# Substitutions in a minibinder against the Arabidopsis BAG3 domain

The target is the BAG domain of BAG family molecular chaperone regulator 3 from Arabidopsis thaliana.

Target sequence: SISDISFEVDRLAGQVSAFETVINKGGKVEEKSLVNLIEMLMNQLLRLDAIIADGDVKLMRKMQVQRVQKYVEALDLLK

Starting binder sequence: MPRKGKRPLTPGEERIKQRILKILRAERLAALLSAMAALAGIAATLNSPPTPDSPRIIETLRKIFMAFWKDYVALDNAVDEVDDL

All structures and binding outcomes described here are computed predictions, with none measured experimentally.

Design 1 puts phenylalanine in place of Ile58 on the binder's second helix. Summary for this substitution: a large predicted improvement over the start, making it the current lead. Isoleucine only grazes the target's Val35, whereas the ring packs against both Val35 and Ile38. The binder's first helix also gains contacts with target Glu39 and Met42. The larger nonpolar side chain probably fills space that isoleucine leaves open in this pose.

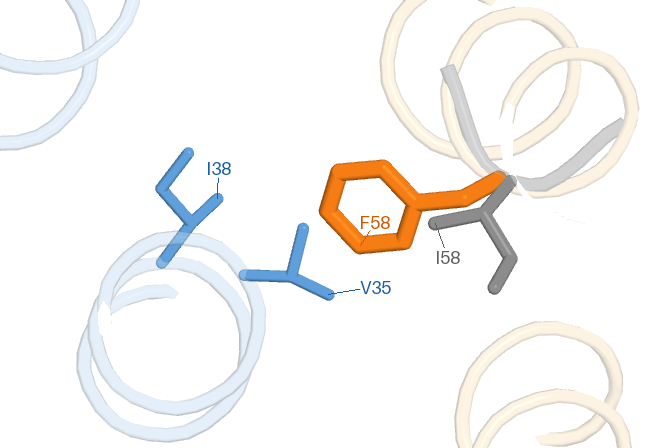
Phenylalanine in place of Ile58 beside target Val35 and Ile38, with the old side chain gray, the new one orange and target residues blue. Here and below, any dashes link polar atoms that lie close in one sampled model; the text follows the consensus of the predictions, so the two can differ.

Design 2 has glutamine in place of Leu32 on the binder's first helix, plus tyrosines in place of Glu59 and Arg62 and glycine in place of Lys70 on the second. In silico, predicted affinity declines relative to the current lead. Gln32 hydrogen-bonds to target Asp49 and both tyrosines find packing partners, but salt bridges to target Lys79, Asp76 and Glu73 disappear. Those losses may outweigh the gains, and glycine may loosen the helix, though no single substitution can be blamed.

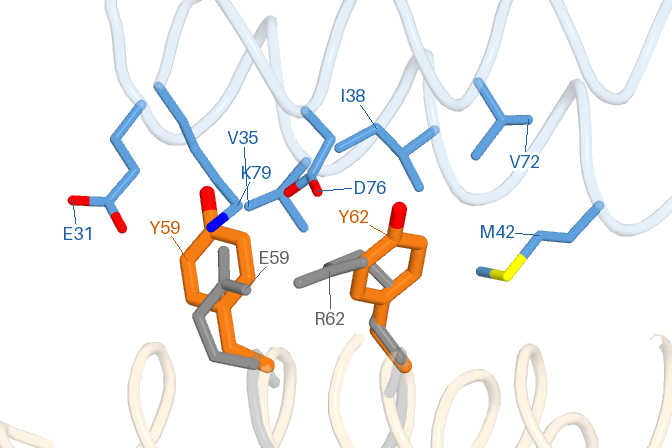
Tyrosines in place of Arg62 and Glu59, with target Glu31, Val35, Ile38, Met42, Val72, Asp76 and Lys79.

Design 3 puts tyrosine in place of Phe65 on the binder's second helix. Computationally, it is predicted to bind far less favorably than the current lead. Phenylalanine rests against target Met42, Leu45 and Leu46, while tyrosine keeps only Leu45 and the pose shifts. The sole chemical difference is a hydroxyl, which is probably costly to bury against such a nonpolar patch.

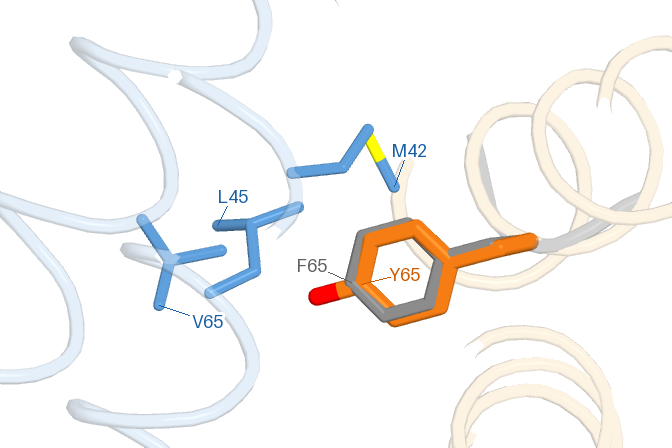
Tyrosine in place of Phe65, with the old binder overlaid on the new pose beside target Met42, Leu45 and Val65.

Design 4 has alanines in place of Ile16 and Leu39 on the binder's first helix, with methionine in place of Phe65 and arginine in place of Lys70 on the second. Summary for this set: a predicted improvement, and all four carry forward into the current lead. The pose shifts, with Met65 lying against target Met42 and Val72. Where Leu39 packs against target Met42, Asn43 and Leu46, alanine just brushes Val35 and Glu39. The salt bridge from position 70 to target Glu73 is lost, and position 16 has no lasting contact either way. Slimmer side chains may let the helices settle differently, but the credit belongs to the set.

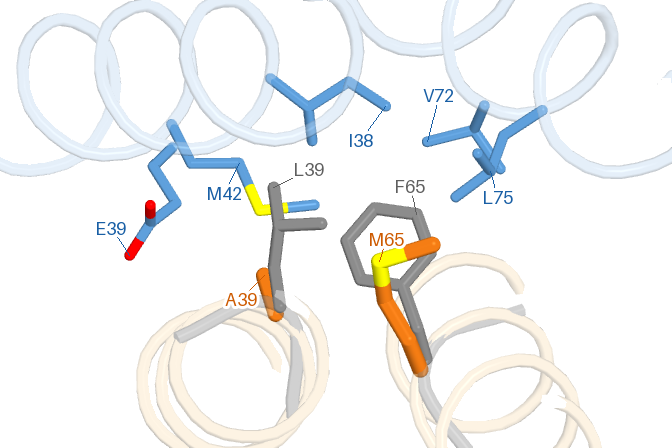
Methionine in place of Phe65 and alanine in place of Leu39, with the old binder overlaid on the new pose beside target Ile38, Glu39, Met42, Val72 and Leu75.

Design 5 gives the binder tyrosine in place of Ala39, threonine in place of Met65, and glutamines in place of Arg62 and Asp76. In silico, predicted affinity falls far below that of the current lead. No reliable pose emerges, so the new contacts cannot be read. In the lead, binder Arg62 pairs with target Asp76, and the binder's own Asp76 pairs with target Arg61 and Lys62. Removing both charges along with methionine's nonpolar reach plausibly takes away too much support.

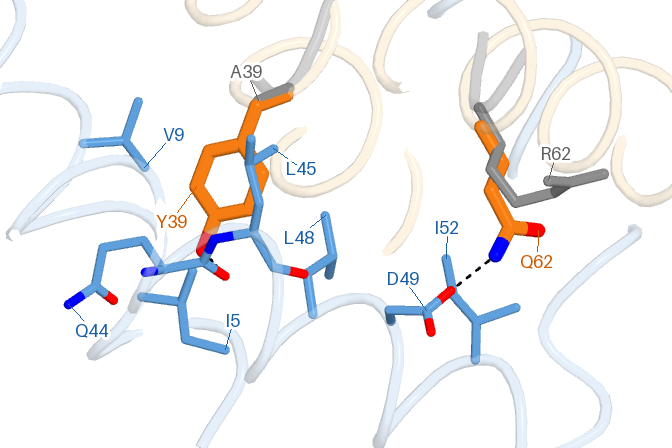
Tyrosine in place of Ala39 and glutamine in place of Arg62, with the old binder overlaid on the new pose beside target Ile5, Val9, Gln44, Leu45, Leu48, Asp49 and Ile52.

Design 6 gives the binder asparagine in place of Arg28, methionine in place of Ala35, tyrosine in place of Ala40 and glutamine in place of Glu59. Its computed binding is far less favorable than the current lead's. The binder adopts a different pose, in which position 35 trades packing against target Met42 for a glancing contact with Asp49. Asn28 and Tyr40 hold no lasting contact, and Gln59 hardly reaches the target. Bulk at the two former alanines may be incompatible with the earlier fit.

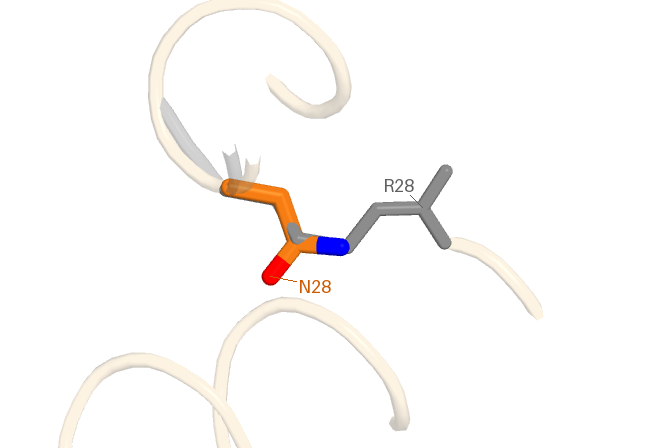
Asparagine in place of Arg28, with the old binder overlaid on the new pose and no target residue near enough to draw.

Design 7 puts tyrosine in place of Arg28 on the binder's first helix. Summary for this substitution: a large predicted setback against the current lead. Arginine sits near the target's Arg61, so removing its charge might seem to relieve repulsion. Yet the tyrosine variant has no dependable pose, and the contacts do not explain why.

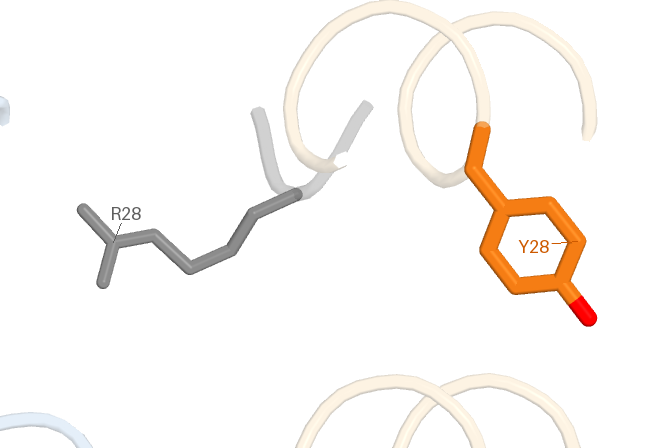
Tyrosine in place of Arg28, with the old binder overlaid on the new pose and no target residue within drawing range.

Design 8 puts tyrosine in place of Phe58 on the binder's second helix. In silico, predicted affinity probably declines relative to the current lead. The ring exchanges packing against target Leu75 for a hydrogen bond to Glu31, while binder Met65 loses target Met42 and Val72. The polar bond may not repay the lost nonpolar contact.

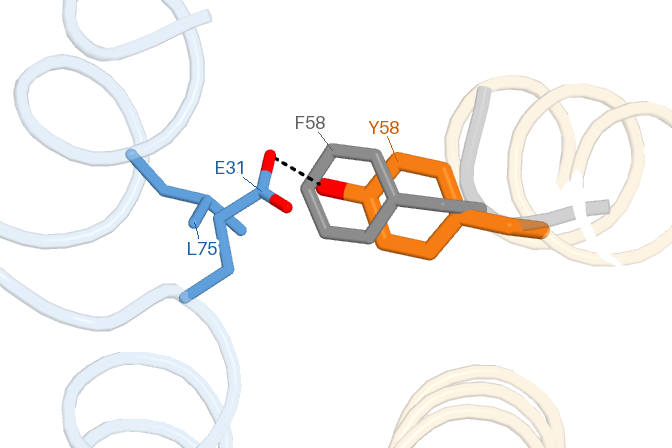
Tyrosine in place of Phe58, with target Glu31 and Leu75.

Design 9 gives the binder lysine in place of Ala39, arginine in place of Ala40, and leucines in place of Ile42 and Asp83. It is computed to bind comparably to the current lead, which stays. Lys39 forms a salt bridge with target Glu39, Leu42 keeps the contact with target Val35, and Leu83 reaches target Lys58, while Arg40 finds no steady partner. The first helix also loses packing against target Met42 and Leu46, which may cancel the gains.

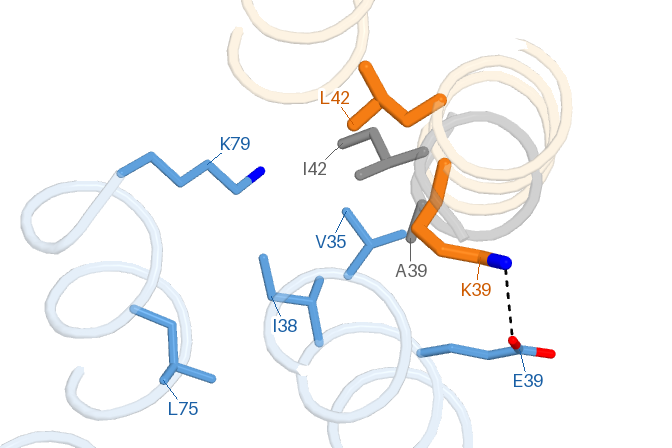
Lysine in place of Ala39 and leucine in place of Ile42, with target Val35, Ile38, Glu39, Leu75 and Lys79.

Design 10 has isoleucine in place of Phe58 and leucine in place of Trp69, both on the binder's second helix. Summary for the pair: a large predicted improvement, and it becomes the current lead. Tryptophan spans target Met42, Leu45, Val65, Val68 and Gln69, hydrogen-bonding to the last, whereas leucine packs only against Val72. The restored Ile58 gives up target Leu75 and merely skims Glu31. However, binder Met65, Met66 and Val73 gain contacts with target Ile38, Glu73 and Gln69, respectively. Removing bulky rings may let the rest of the helix seat better, although neither substitution is tested alone here.

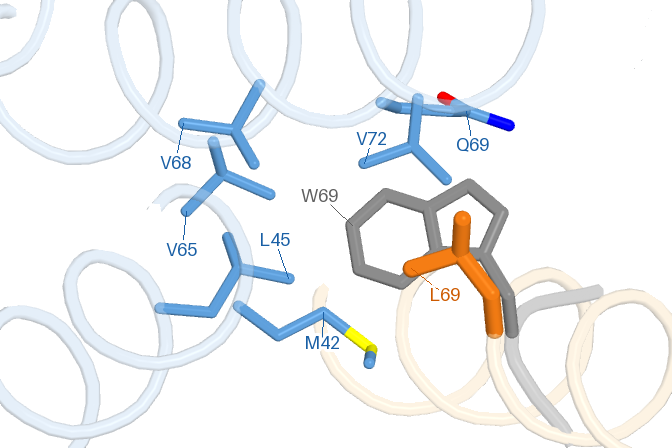
Leucine in place of Trp69, with target Met42, Leu45, Val65, Val68, Gln69 and Val72.

Design 11 puts lysine in place of Met36 on the binder's first helix. In silico, predicted affinity is on par with the current lead, so methionine stays. Methionine lies across target Met42, Asn43 and Leu46, while lysine keeps Met42 and hydrogen-bonds to Asn43. Its long carbon chain and polar tip seem to make an even trade.

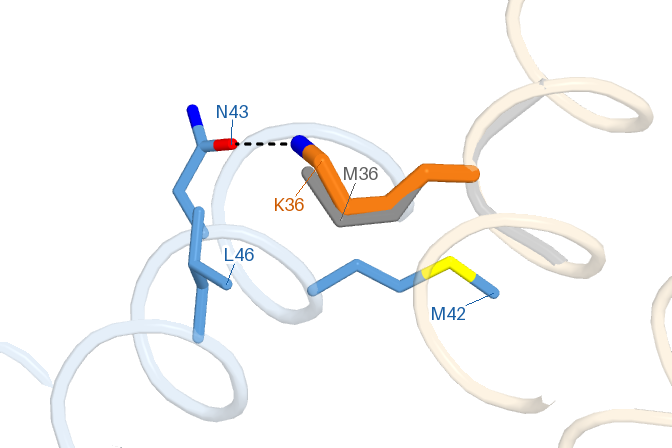
Lysine in place of Met36, with target Met42, Asn43 and Leu46.

Design 12 puts isoleucine in place of Met66 on the binder's second helix. It is computed to bind comparably to the current lead and is not kept. Isoleucine retains target Glu73 and Asp76 but loses Val72. New packing from the first helix against target Met42 and Val35 may compensate.

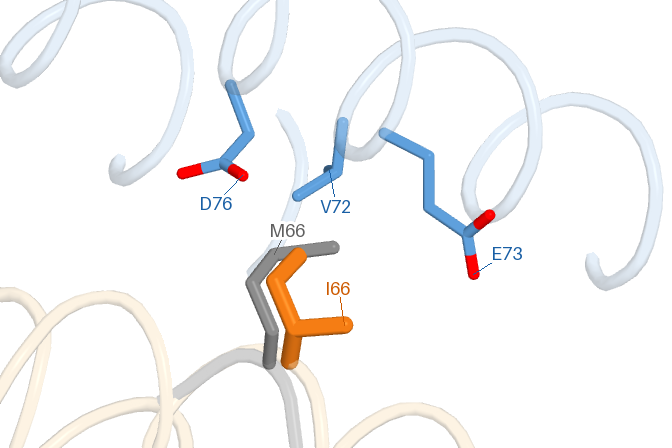
Isoleucine in place of Met66, with target Val72, Glu73 and Asp76.

Design 13 puts phenylalanine in place of Met65, restoring the binder's original residue. Summary for this substitution: a neutral change in predicted binding, leaving the current lead as it is. The ring keeps target Ile38 and Met42 and adds Val72, which binder Met66 loses. Either nonpolar side chain appears to suit this pose.

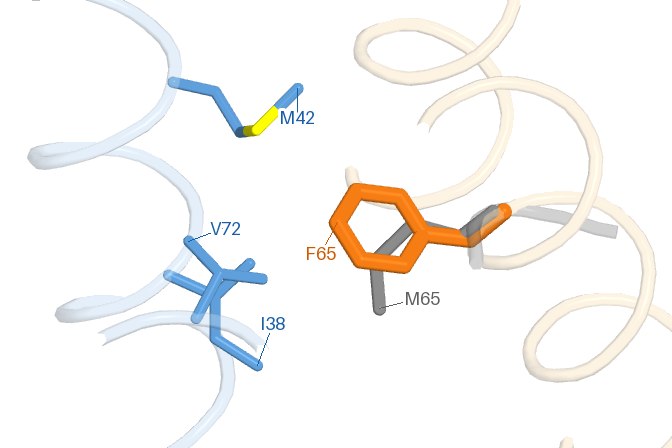
Phenylalanine in place of Met65, with target Ile38, Met42 and Val72.

Design 14 puts lysine in place of Ala40 on the binder's first helix. In silico, predicted affinity is about level with the current lead, so alanine stays. Both residues only brush target Glu39. No salt bridge forms, which may be why the opposite charge brings no clear benefit.

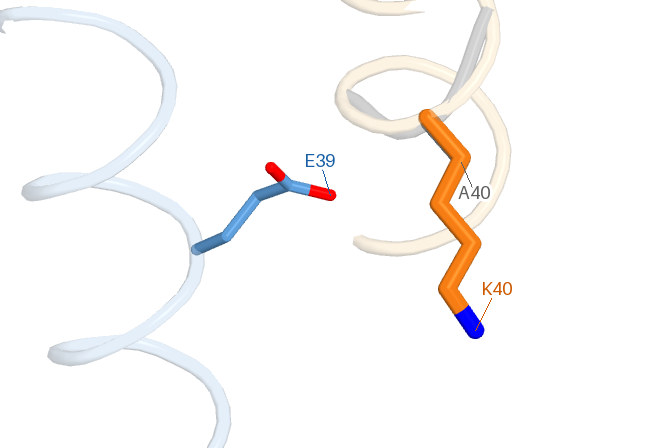
Lysine in place of Ala40, with target Glu39.

Design 15 puts tryptophan in place of Asn77 on the binder's second helix. Its computed binding is comparable to the current lead's, and it is not carried forward. A hydrogen bond to target Lys62 gives way to a faint contact, suggesting that this bond is dispensable and the ring finds little to cover.

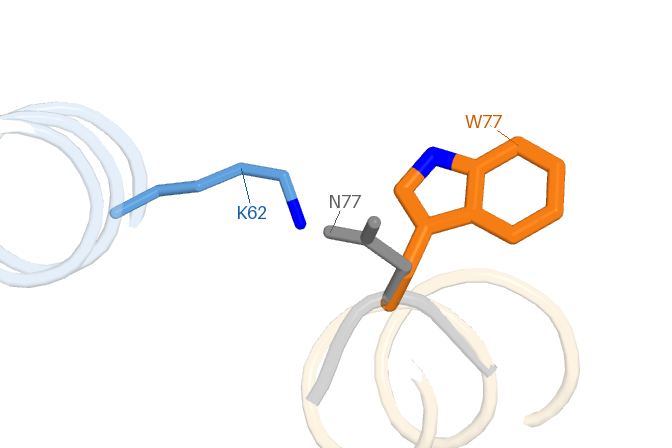
Tryptophan in place of Asn77, with target Lys62.

Design 16 has methionine in place of Leu33 and tyrosine in place of Ala35 on the binder's first helix. Summary for the pair: a slight predicted setback against the current lead. Position 33 loses its light touch on target Leu46. Tyr35 packs against target Met42 and Leu45, going beyond alanine's reach, but binder Met36 loses target Asn43 and Leu46, and binder Met65 loses target Met42. The ring may be displacing useful neighbors.

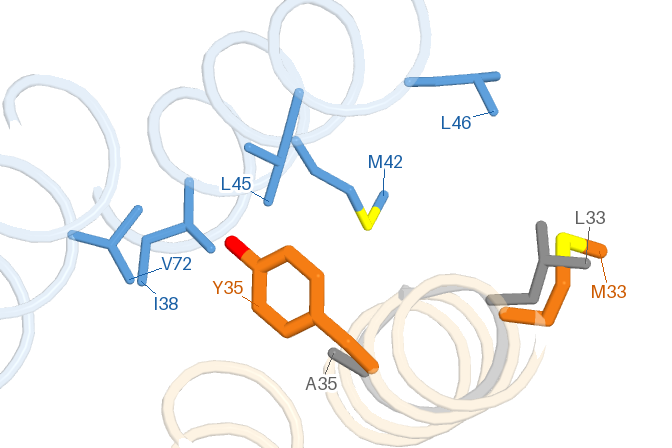
Tyrosine in place of Ala35 and methionine in place of Leu33, with target Ile38, Met42, Leu45, Leu46 and Val72.

The best design overall is design 10, predicted to bind far better than the start, with a confidently modelled interface. It carries alanines in place of Ile16 and Leu39, methionine in place of Phe65, leucine in place of Trp69 and arginine in place of Lys70.

Final binder sequence: MPRKGKRPLTPGEERAKQRILKILRAERLAALLSAMAAAAGIAATLNSPPTPDSPRIIETLRKIMMAFLRDYVALDNAVDEVDDL

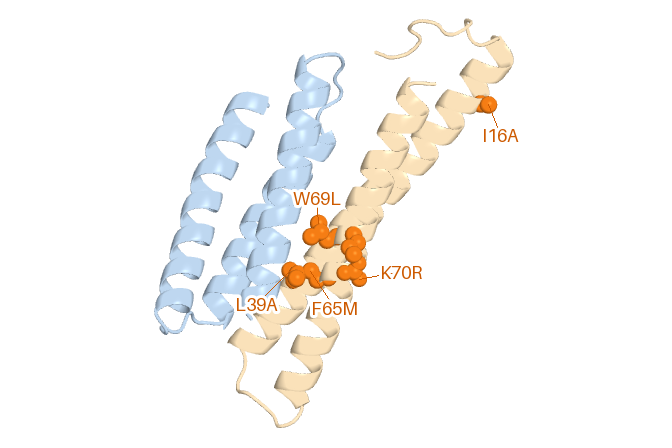
The final complex, with the target pale blue, the binder pale orange and side chains that differ from the start as orange spheres.

Against this target, the predictions favor a nonpolar center built from moderately sized side chains. Binder Leu32 and Met36 cover the patch around target Met42, Leu45 and Leu46, while binder Met65, Met66 and Leu69 cover target Ile38, Met42 and Val72. The binder's Ile42, Leu46, Tyr72 and Val73 extend the packing. Lysine at 36, phenylalanine at 65 and isoleucine at 66 are each tolerated. Position 58 seems to depend on context: phenylalanine helps the starting design, but the best one pairs isoleucine with Leu69.

Around that center, the predictions favor complementary charges. Binder Arg28 pairs with target Asp49, binder Arg62 with target Asp76, and the binder's aspartates at 76, 80, 83 and 84 with the target's Lys58, Arg61 and Lys62 cluster. They argue against tyrosine at binder positions 28 and 65, and probably 58. With less certainty, because the substitutions come in groups, they also discourage bulk at position 35 and removing several salt bridges at once.